Nanobody design against a Bacteroidota arsenate reductase

This site on arsenate reductase posed a problem of mixed chemistry. Its mostly helical surface set greasy leucines among flexible, charged lysines and glutamates, so a binder had to cover hydrophobic side chains without stranding the charges beside them. All structures and binding effects described here were computed, and none was measured in a laboratory.

Target sequence: MEDKIYHLSTCDTNRKILAEVKPGKKVKQINIKENNISEEDLDYVAEQLGGYEQVFSRKAQKYRKLGLHERELSEQEIKQLILEEYTFLKRPVSIINGKAFAGYTKEMVEGLKAELHAKKK

Starting nanobody: QVQLVESGGGLVQAGGSLRLSCAASESDISGFSRGWFRQAPGPEREFVATIFNKGGFTYYRNSVKGRFTISRDNAKNTVYLQMNNMKPEDTAVYYCAAWSSLFTDPEGGFDYWGQGTQVTVSS

Residues are numbered sequentially along each chain, not by an antibody scheme. Changes always refer to the binder, and the residues they contact belong to the target. At the start, the binder's CDR2 loop lay against Leu66, Leu68, Leu81 and Glu84, while CDR3 met Lys62, Lys65, Glu85 and Tyr86.

Round 1 made Asn53→Pro and Tyr59→Asn in CDR2, and Thr104→Gly in CDR3. Tyr59 had rested on Leu68, Arg71 and Leu73 and hydrogen-bonded to Arg71, while the other two only grazed the target. The variant was predicted to bind tighter than the start and became the current lead. Asn59 kept Leu68 and the Arg71 bond and added a bond to the Leu66 backbone, while the binder's Phe57 reached Leu68. The short amide may have allowed a closer fit, though it was not tested alone.

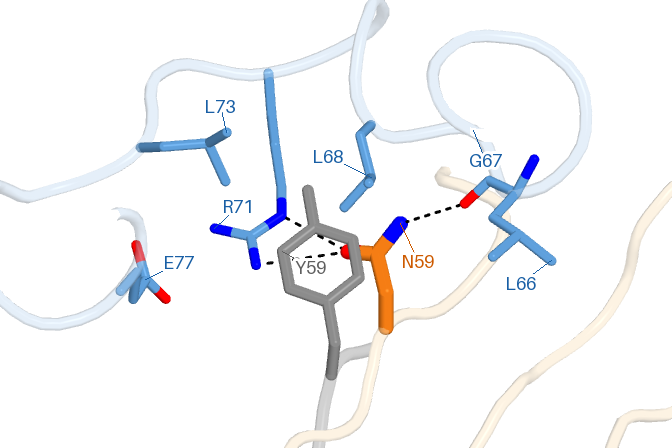
Tyr59→Asn near target Leu66, Leu68 and Arg71, with the old side chain gray, the new one orange and target residues blue. Throughout, dashed lines are the polar contacts of just the one model drawn; only those that persist from model to model count as bonds in the text.

Round 2 made Pro106→Ile and Gly108→Thr in CDR3. Pro106 had touched Tyr86 and bonded through its backbone to Lys62, and Gly108 had brushed Gln61, Lys62 and Lys65. With these changes, the modelled binder held the target far less firmly than the current lead. Ile106 lost Tyr86, and Thr108 added nothing. Replacing proline and glycine with branched residues may have distorted the loop.

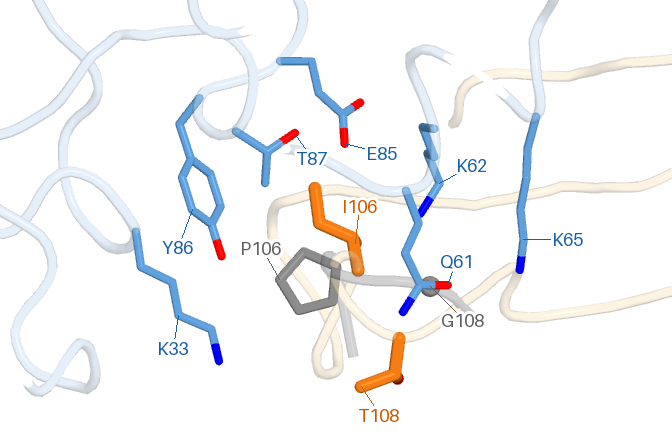
Pro106→Ile and Gly108→Thr near target Gln61, Lys62, Lys65 and Tyr86.

Round 3 made Asn59→Tyr, undoing the amide that bonded to Leu66 and Arg71, and Phe110→Asp, removing a CDR3 ring that lay against Lys62, Lys65 and Leu66. Predicted affinity seemed far lower than the current lead's, and no reliable pose emerged. Tyr59 had been tolerated at the start, so suspicion fell on Asp110, which could not cover leucine or the lysines' carbon chains.

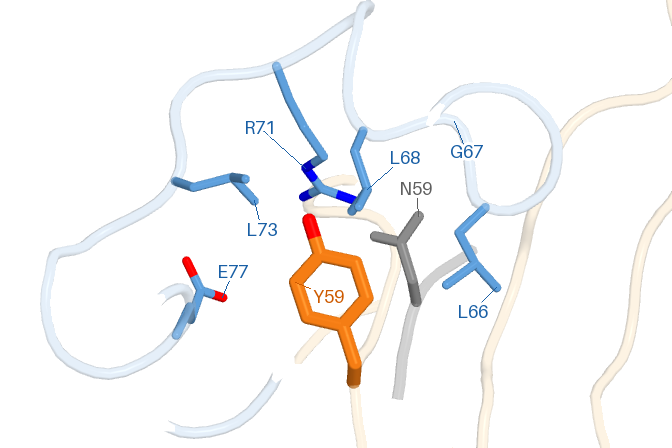
Asn59→Tyr near target Leu66, Leu68 and Arg71.

Round 4 made Gly55→Asn, Phe57→Trp and Gly109→Leu. The glycine backbones had bonded to Glu84 and Lys62 respectively, and Phe57 had covered Leu68, Glu77 and Leu81. The model suggested that the set greatly hindered recognition. Asn55 gained a bond to Gln80 and Leu109 reached Gln61 and Lys65, but Trp57 lost Leu68 and the binder's Thr50 left Leu66. Poorer leucine coverage may have outweighed the additions.

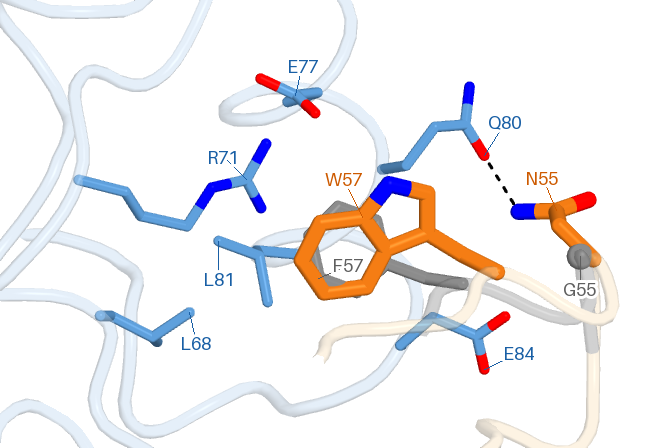
Phe57→Trp and Gly55→Asn near target Leu68, Gln80, Leu81 and Glu84.

Round 5 made Thr50→Met, Ser101→Phe and Phe110→Gln, at positions touching Leu66, Tyr86 and the Lys62, Lys65 and Leu66 patch respectively. Predicted affinity worsened sharply, and the binder could not be placed with confidence. Losing the ring at 110 was one plausible cause, and crowding by the two larger residues another.

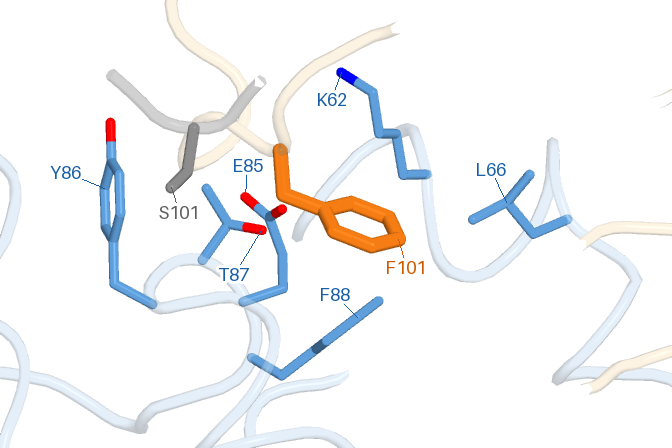
Ser101→Phe, laid onto the earlier design's pose, near target Glu85 and Tyr86.

Round 6 made Ser101→Gly, Gly109→Asp and Phe110→Pro, altering the Tyr86 contact, the backbone bond to Lys62 and the ring over Leu66. This was a large predicted loss, with an uncertain pose. Proline probably could not match phenylalanine's reach, and it may also have bent the neighboring backbone.

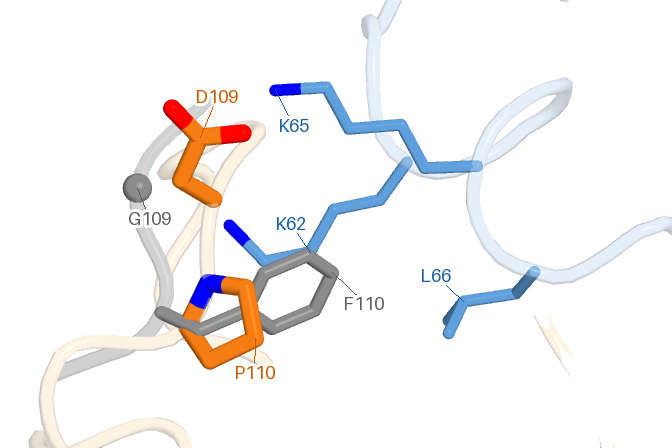
Phe110→Pro and Gly109→Asp, laid onto the earlier design's pose, near target Lys62, Lys65 and Leu66.

Round 7 made Phe52→Asp, Gly56→Glu and Thr58→Gln in CDR2. Phe52 had nestled among Leu66, Leu81, Glu84 and Phe88, the Gly56 backbone had bonded to Glu84, and Thr58 had skimmed Arg71. The variant was predicted to bind far more weakly than the current lead and found no dependable pose. The new acids probably repelled Glu84 while leaving the leucines uncovered.

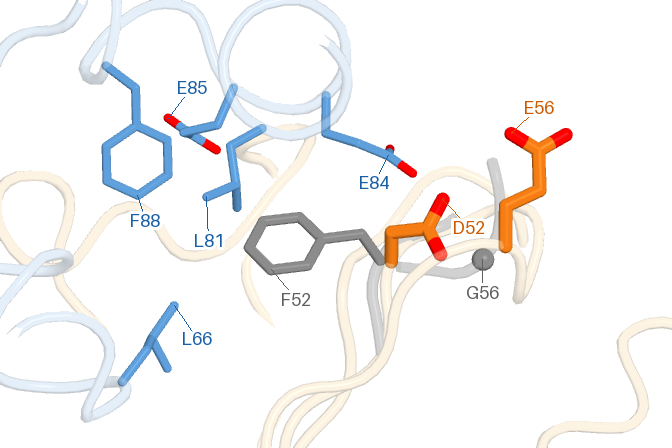
Phe52→Asp and Gly56→Glu, laid onto the earlier design's pose, near target Leu66, Leu81 and Glu84.

Round 8 made Phe52→Ile and Phe57→Gln, replacing both rings that flanked the target's Leu81. With these, the modelled binder held on much less firmly, and its placement was unclear. Neither replacement offered a broad, flat face, which this surface may have needed.

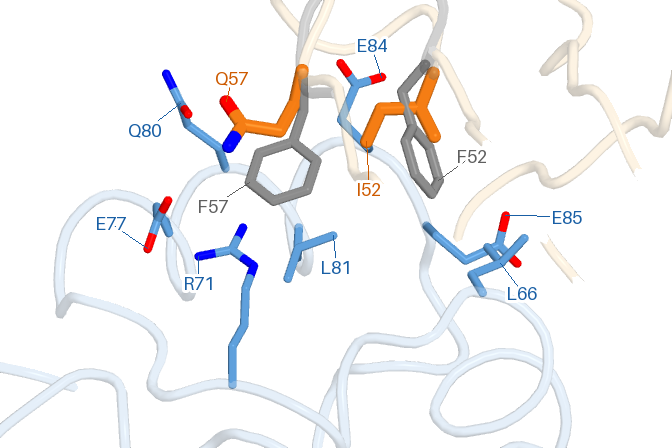
Phe57→Gln and Phe52→Ile, laid onto the earlier design's pose, near target Leu66, Glu77 and Leu81.

Round 9 made Asn59→Asp and Gly108→Ala. Asn59 had bonded to Arg71 and the Leu66 backbone, while Gly108 made only glancing contact. Computed affinity appeared far lower, without a trustworthy pose. Aspartate might have suited Arg71, but it cannot donate a hydrogen bond to a backbone carbonyl. Alanine may also have strained CDR3.

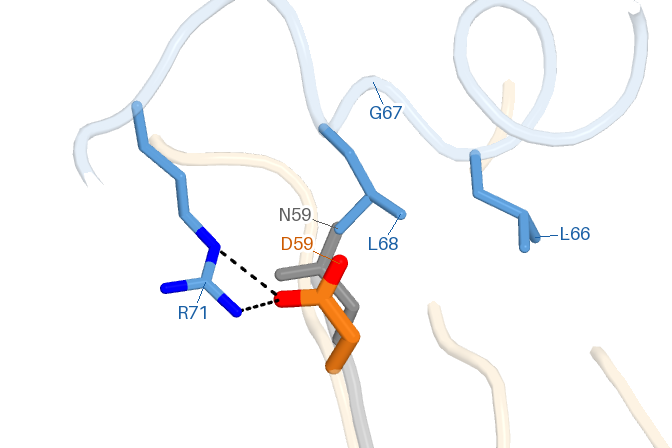
Asn59→Asp near target Leu66, Leu68 and Arg71.

Round 10 paired Phe57→His, at the ring over Leu68, Glu77 and Leu81, with Gly108→Ala near Lys62. The model suggested much poorer recognition and settled on no convincing pose. Histidine, smaller and more polar, may have covered the leucines badly, although Ala108 was a suspect here too.

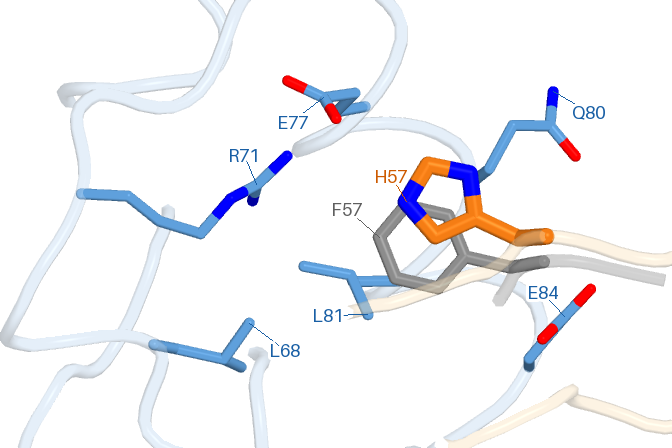
Phe57→His near target Leu68, Glu77 and Leu81.

Round 11 made Phe57→Trp over the same leucines, Ser101→Gly at Tyr86, and Gly108→Lys beside Lys62 and Lys65. Predicted affinity fell steeply, leaving the pose in doubt. Tryptophan may have fitted poorly, and Lys108 may have disturbed the loop while bringing like charges together.

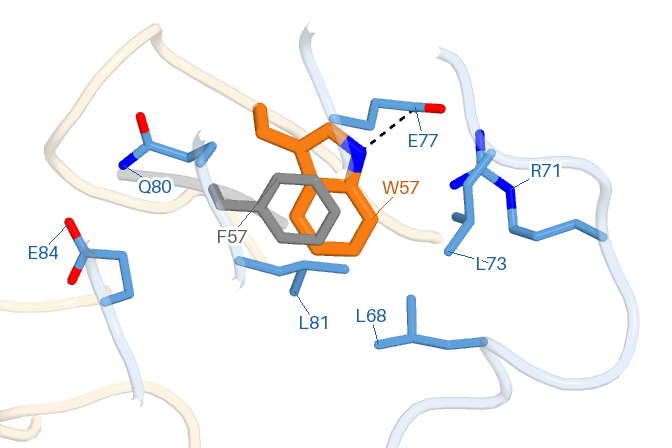
Phe57→Trp near target Leu68, Glu77 and Leu81.

Round 12 made Phe52→Leu and Phe57→Met, exchanging the rings that covered Leu66, Leu68 and Leu81. The pair was a heavy predicted loss, with no credible placement. Both replacements were hydrophobic, so shape probably mattered as well as greasiness. The current lead remained the round 1 design.

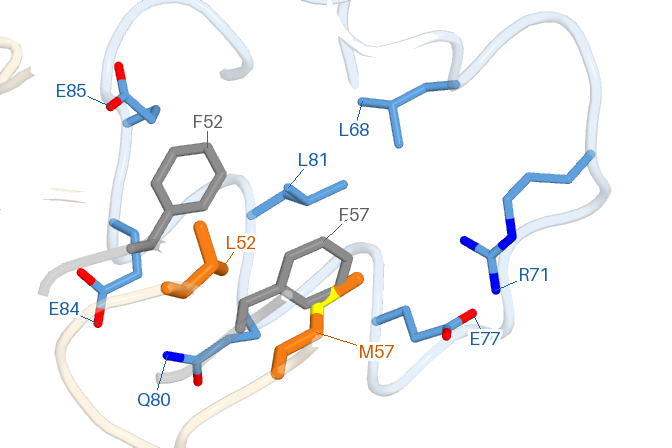
Phe57→Met and Phe52→Leu near target Leu68, Leu81 and Glu84.

Round 13 made Lys54→Ile and Gly55→Thr. Both old residues had bonded to Glu84 through their backbones, and Lys54 had also leaned on it. The variant was predicted to bind tighter and became the current lead. Those contacts survived, Thr55 lay against Gln80 and Glu84 and hydrogen-bonded to both, and the binder's Phe57 regained Gln80. Threonine's hydroxyl and methyl plausibly suited this polar helix face. Lys54 had shown no salt bridge, so its charge may have been dispensable.

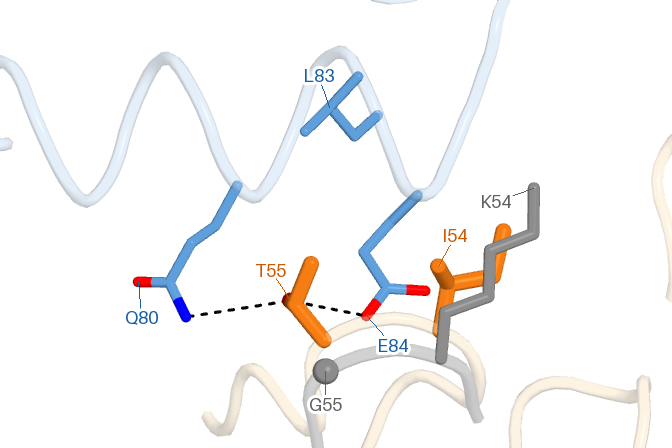
Gly55→Thr and Lys54→Ile near target Gln80, Leu83 and Glu84.

Round 14 made Phe52→Leu, at the ring touching Leu66, Leu81 and Glu84, and Gly56→Arg, at a backbone bond to Glu84. With them, the modelled grip was far weaker than the current lead's. Leu52 reached neither leucine, and Arg56 lost the bond without forming a salt bridge. Since glutamate here had also accompanied a loss, position 56 may have needed glycine's backbone freedom more than either charge.

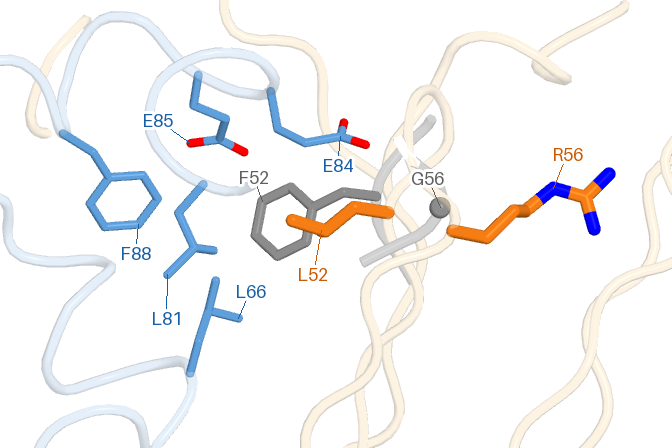
Phe52→Leu and Gly56→Arg near target Leu66, Leu81 and Glu84.

Round 15 made Thr50→Ile, Glu107→Leu and Gly108→His. Thr50 had touched Leu66, and the other two had made backbone bonds to Gln61 and Lys62 respectively. Predicted affinity looked much lower. Ile50 kept Leu66, but both backbone bonds vanished and the binder's Phe110 slipped off the target's Lys65, suggesting that CDR3 had shifted.

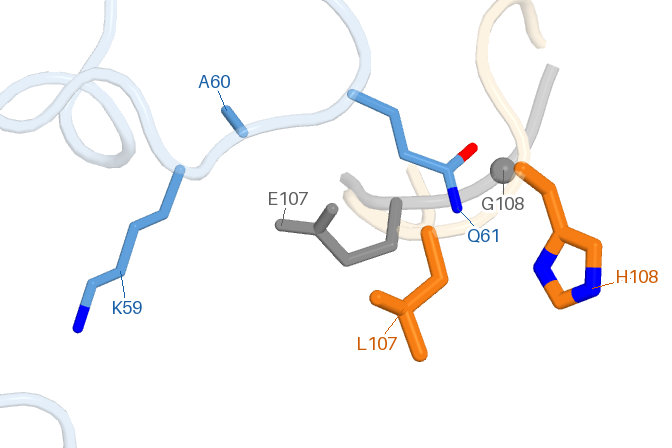
Glu107→Leu and Gly108→His near target Lys59, Ala60 and Gln61.

Round 16 made Leu102→Gly and Phe103→Ser in CDR3. Leu102 had only brushed Lys33, and Phe103 had no lasting contact. The model suggested enhanced recognition, and the variant became the current lead. The Gly102 backbone bonded to Glu85 and the Ser103 backbone to Lys62. The binder's Ser101 gained a bond to the Tyr86 backbone, and its Glu107 and Gly108 backbones bonded to the target's Lys65, though Pro106 left Tyr86. Shedding idle bulk apparently let the loop reseat against the charged residues.

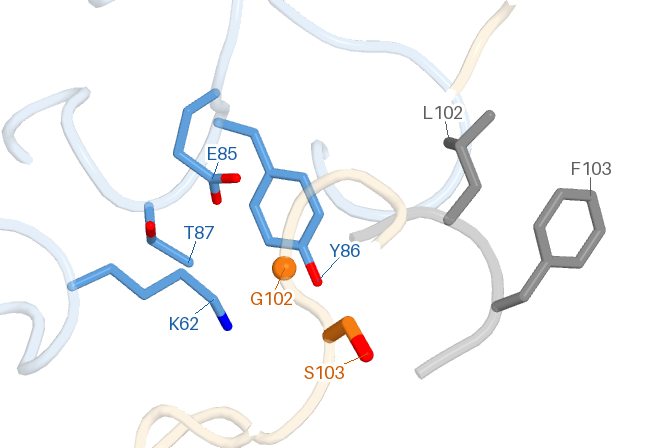
Leu102→Gly and Phe103→Ser, with the old binder laid onto the new pose, near target Lys62, Glu85 and Tyr86.

Round 17 made Thr50→Asn and Pro53→Leu, at positions by then only grazing Leu66 and Glu84 respectively. Predicted affinity dropped far below the current lead's. Leu53 gained a backbone bond to Glu84, but the binder's Gly56 lost its own, and its Phe57 left Leu68. Proline may have been holding CDR2 in shape, although Asn50 could share the blame.

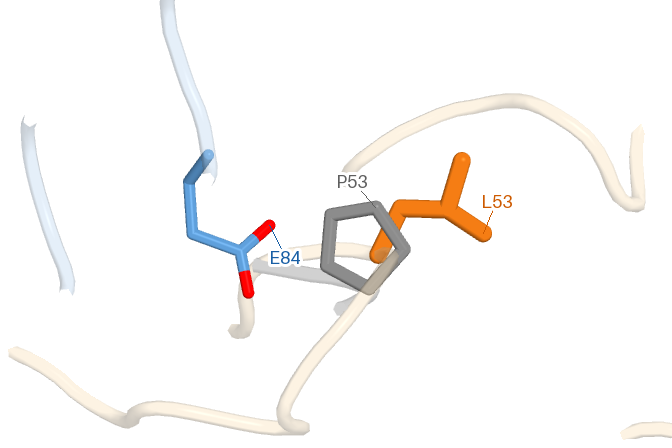
Pro53→Leu beside target Glu84.

The best design overall came from round 16 and carried Asn53→Pro, Lys54→Ile, Gly55→Thr, Tyr59→Asn, Leu102→Gly, Phe103→Ser and Thr104→Gly. It was predicted to bind far better than the start, with a confidently modelled interface.

Final sequence: QVQLVESGGGLVQAGGSLRLSCAASESDISGFSRGWFRQAPGPEREFVATIFPITGFTNYRNSVKGRFTISRDNAKNTVYLQMNNMKPEDTAVYYCAAWSSGSGDPEGGFDYWGQGTQVTVSS

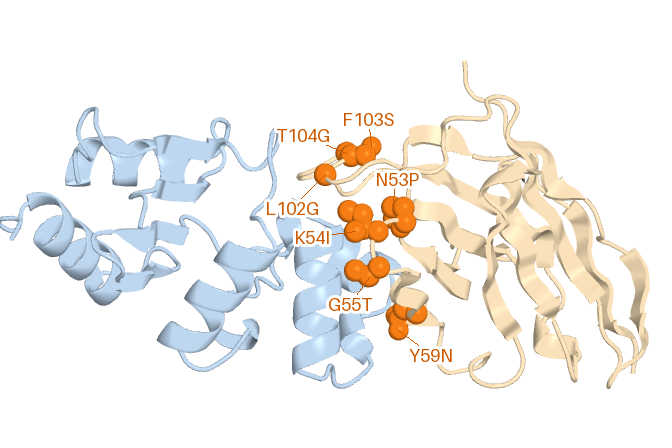
The whole final complex, with the target pale blue, the binder pale orange and side chains that differ from the start as orange spheres.

The predictions favored phenylalanine at binder positions 52, 57 and 110, covering the target's Leu66, Leu68 and Leu81, with the binder's Phe47 and Trp99 also resting on Leu66. Around that core they favored compact polar side chains: Thr55 at Gln80 and Glu84, Asn59 at Arg71 and the Leu66 backbone, and Ser101 at Glu85 and Tyr86. The target's Glu84, Glu85, Lys62 and Lys65 were met largely by binder backbone, which favored small residues at 102 to 104 and glycine at 56, 108 and 109. The predictions argued against replacing those three rings or those three glycines, adding acids near Glu84 or Leu66, and giving up Pro53 or Pro106. Because no change was tested alone, each preference remained an inference from combinations.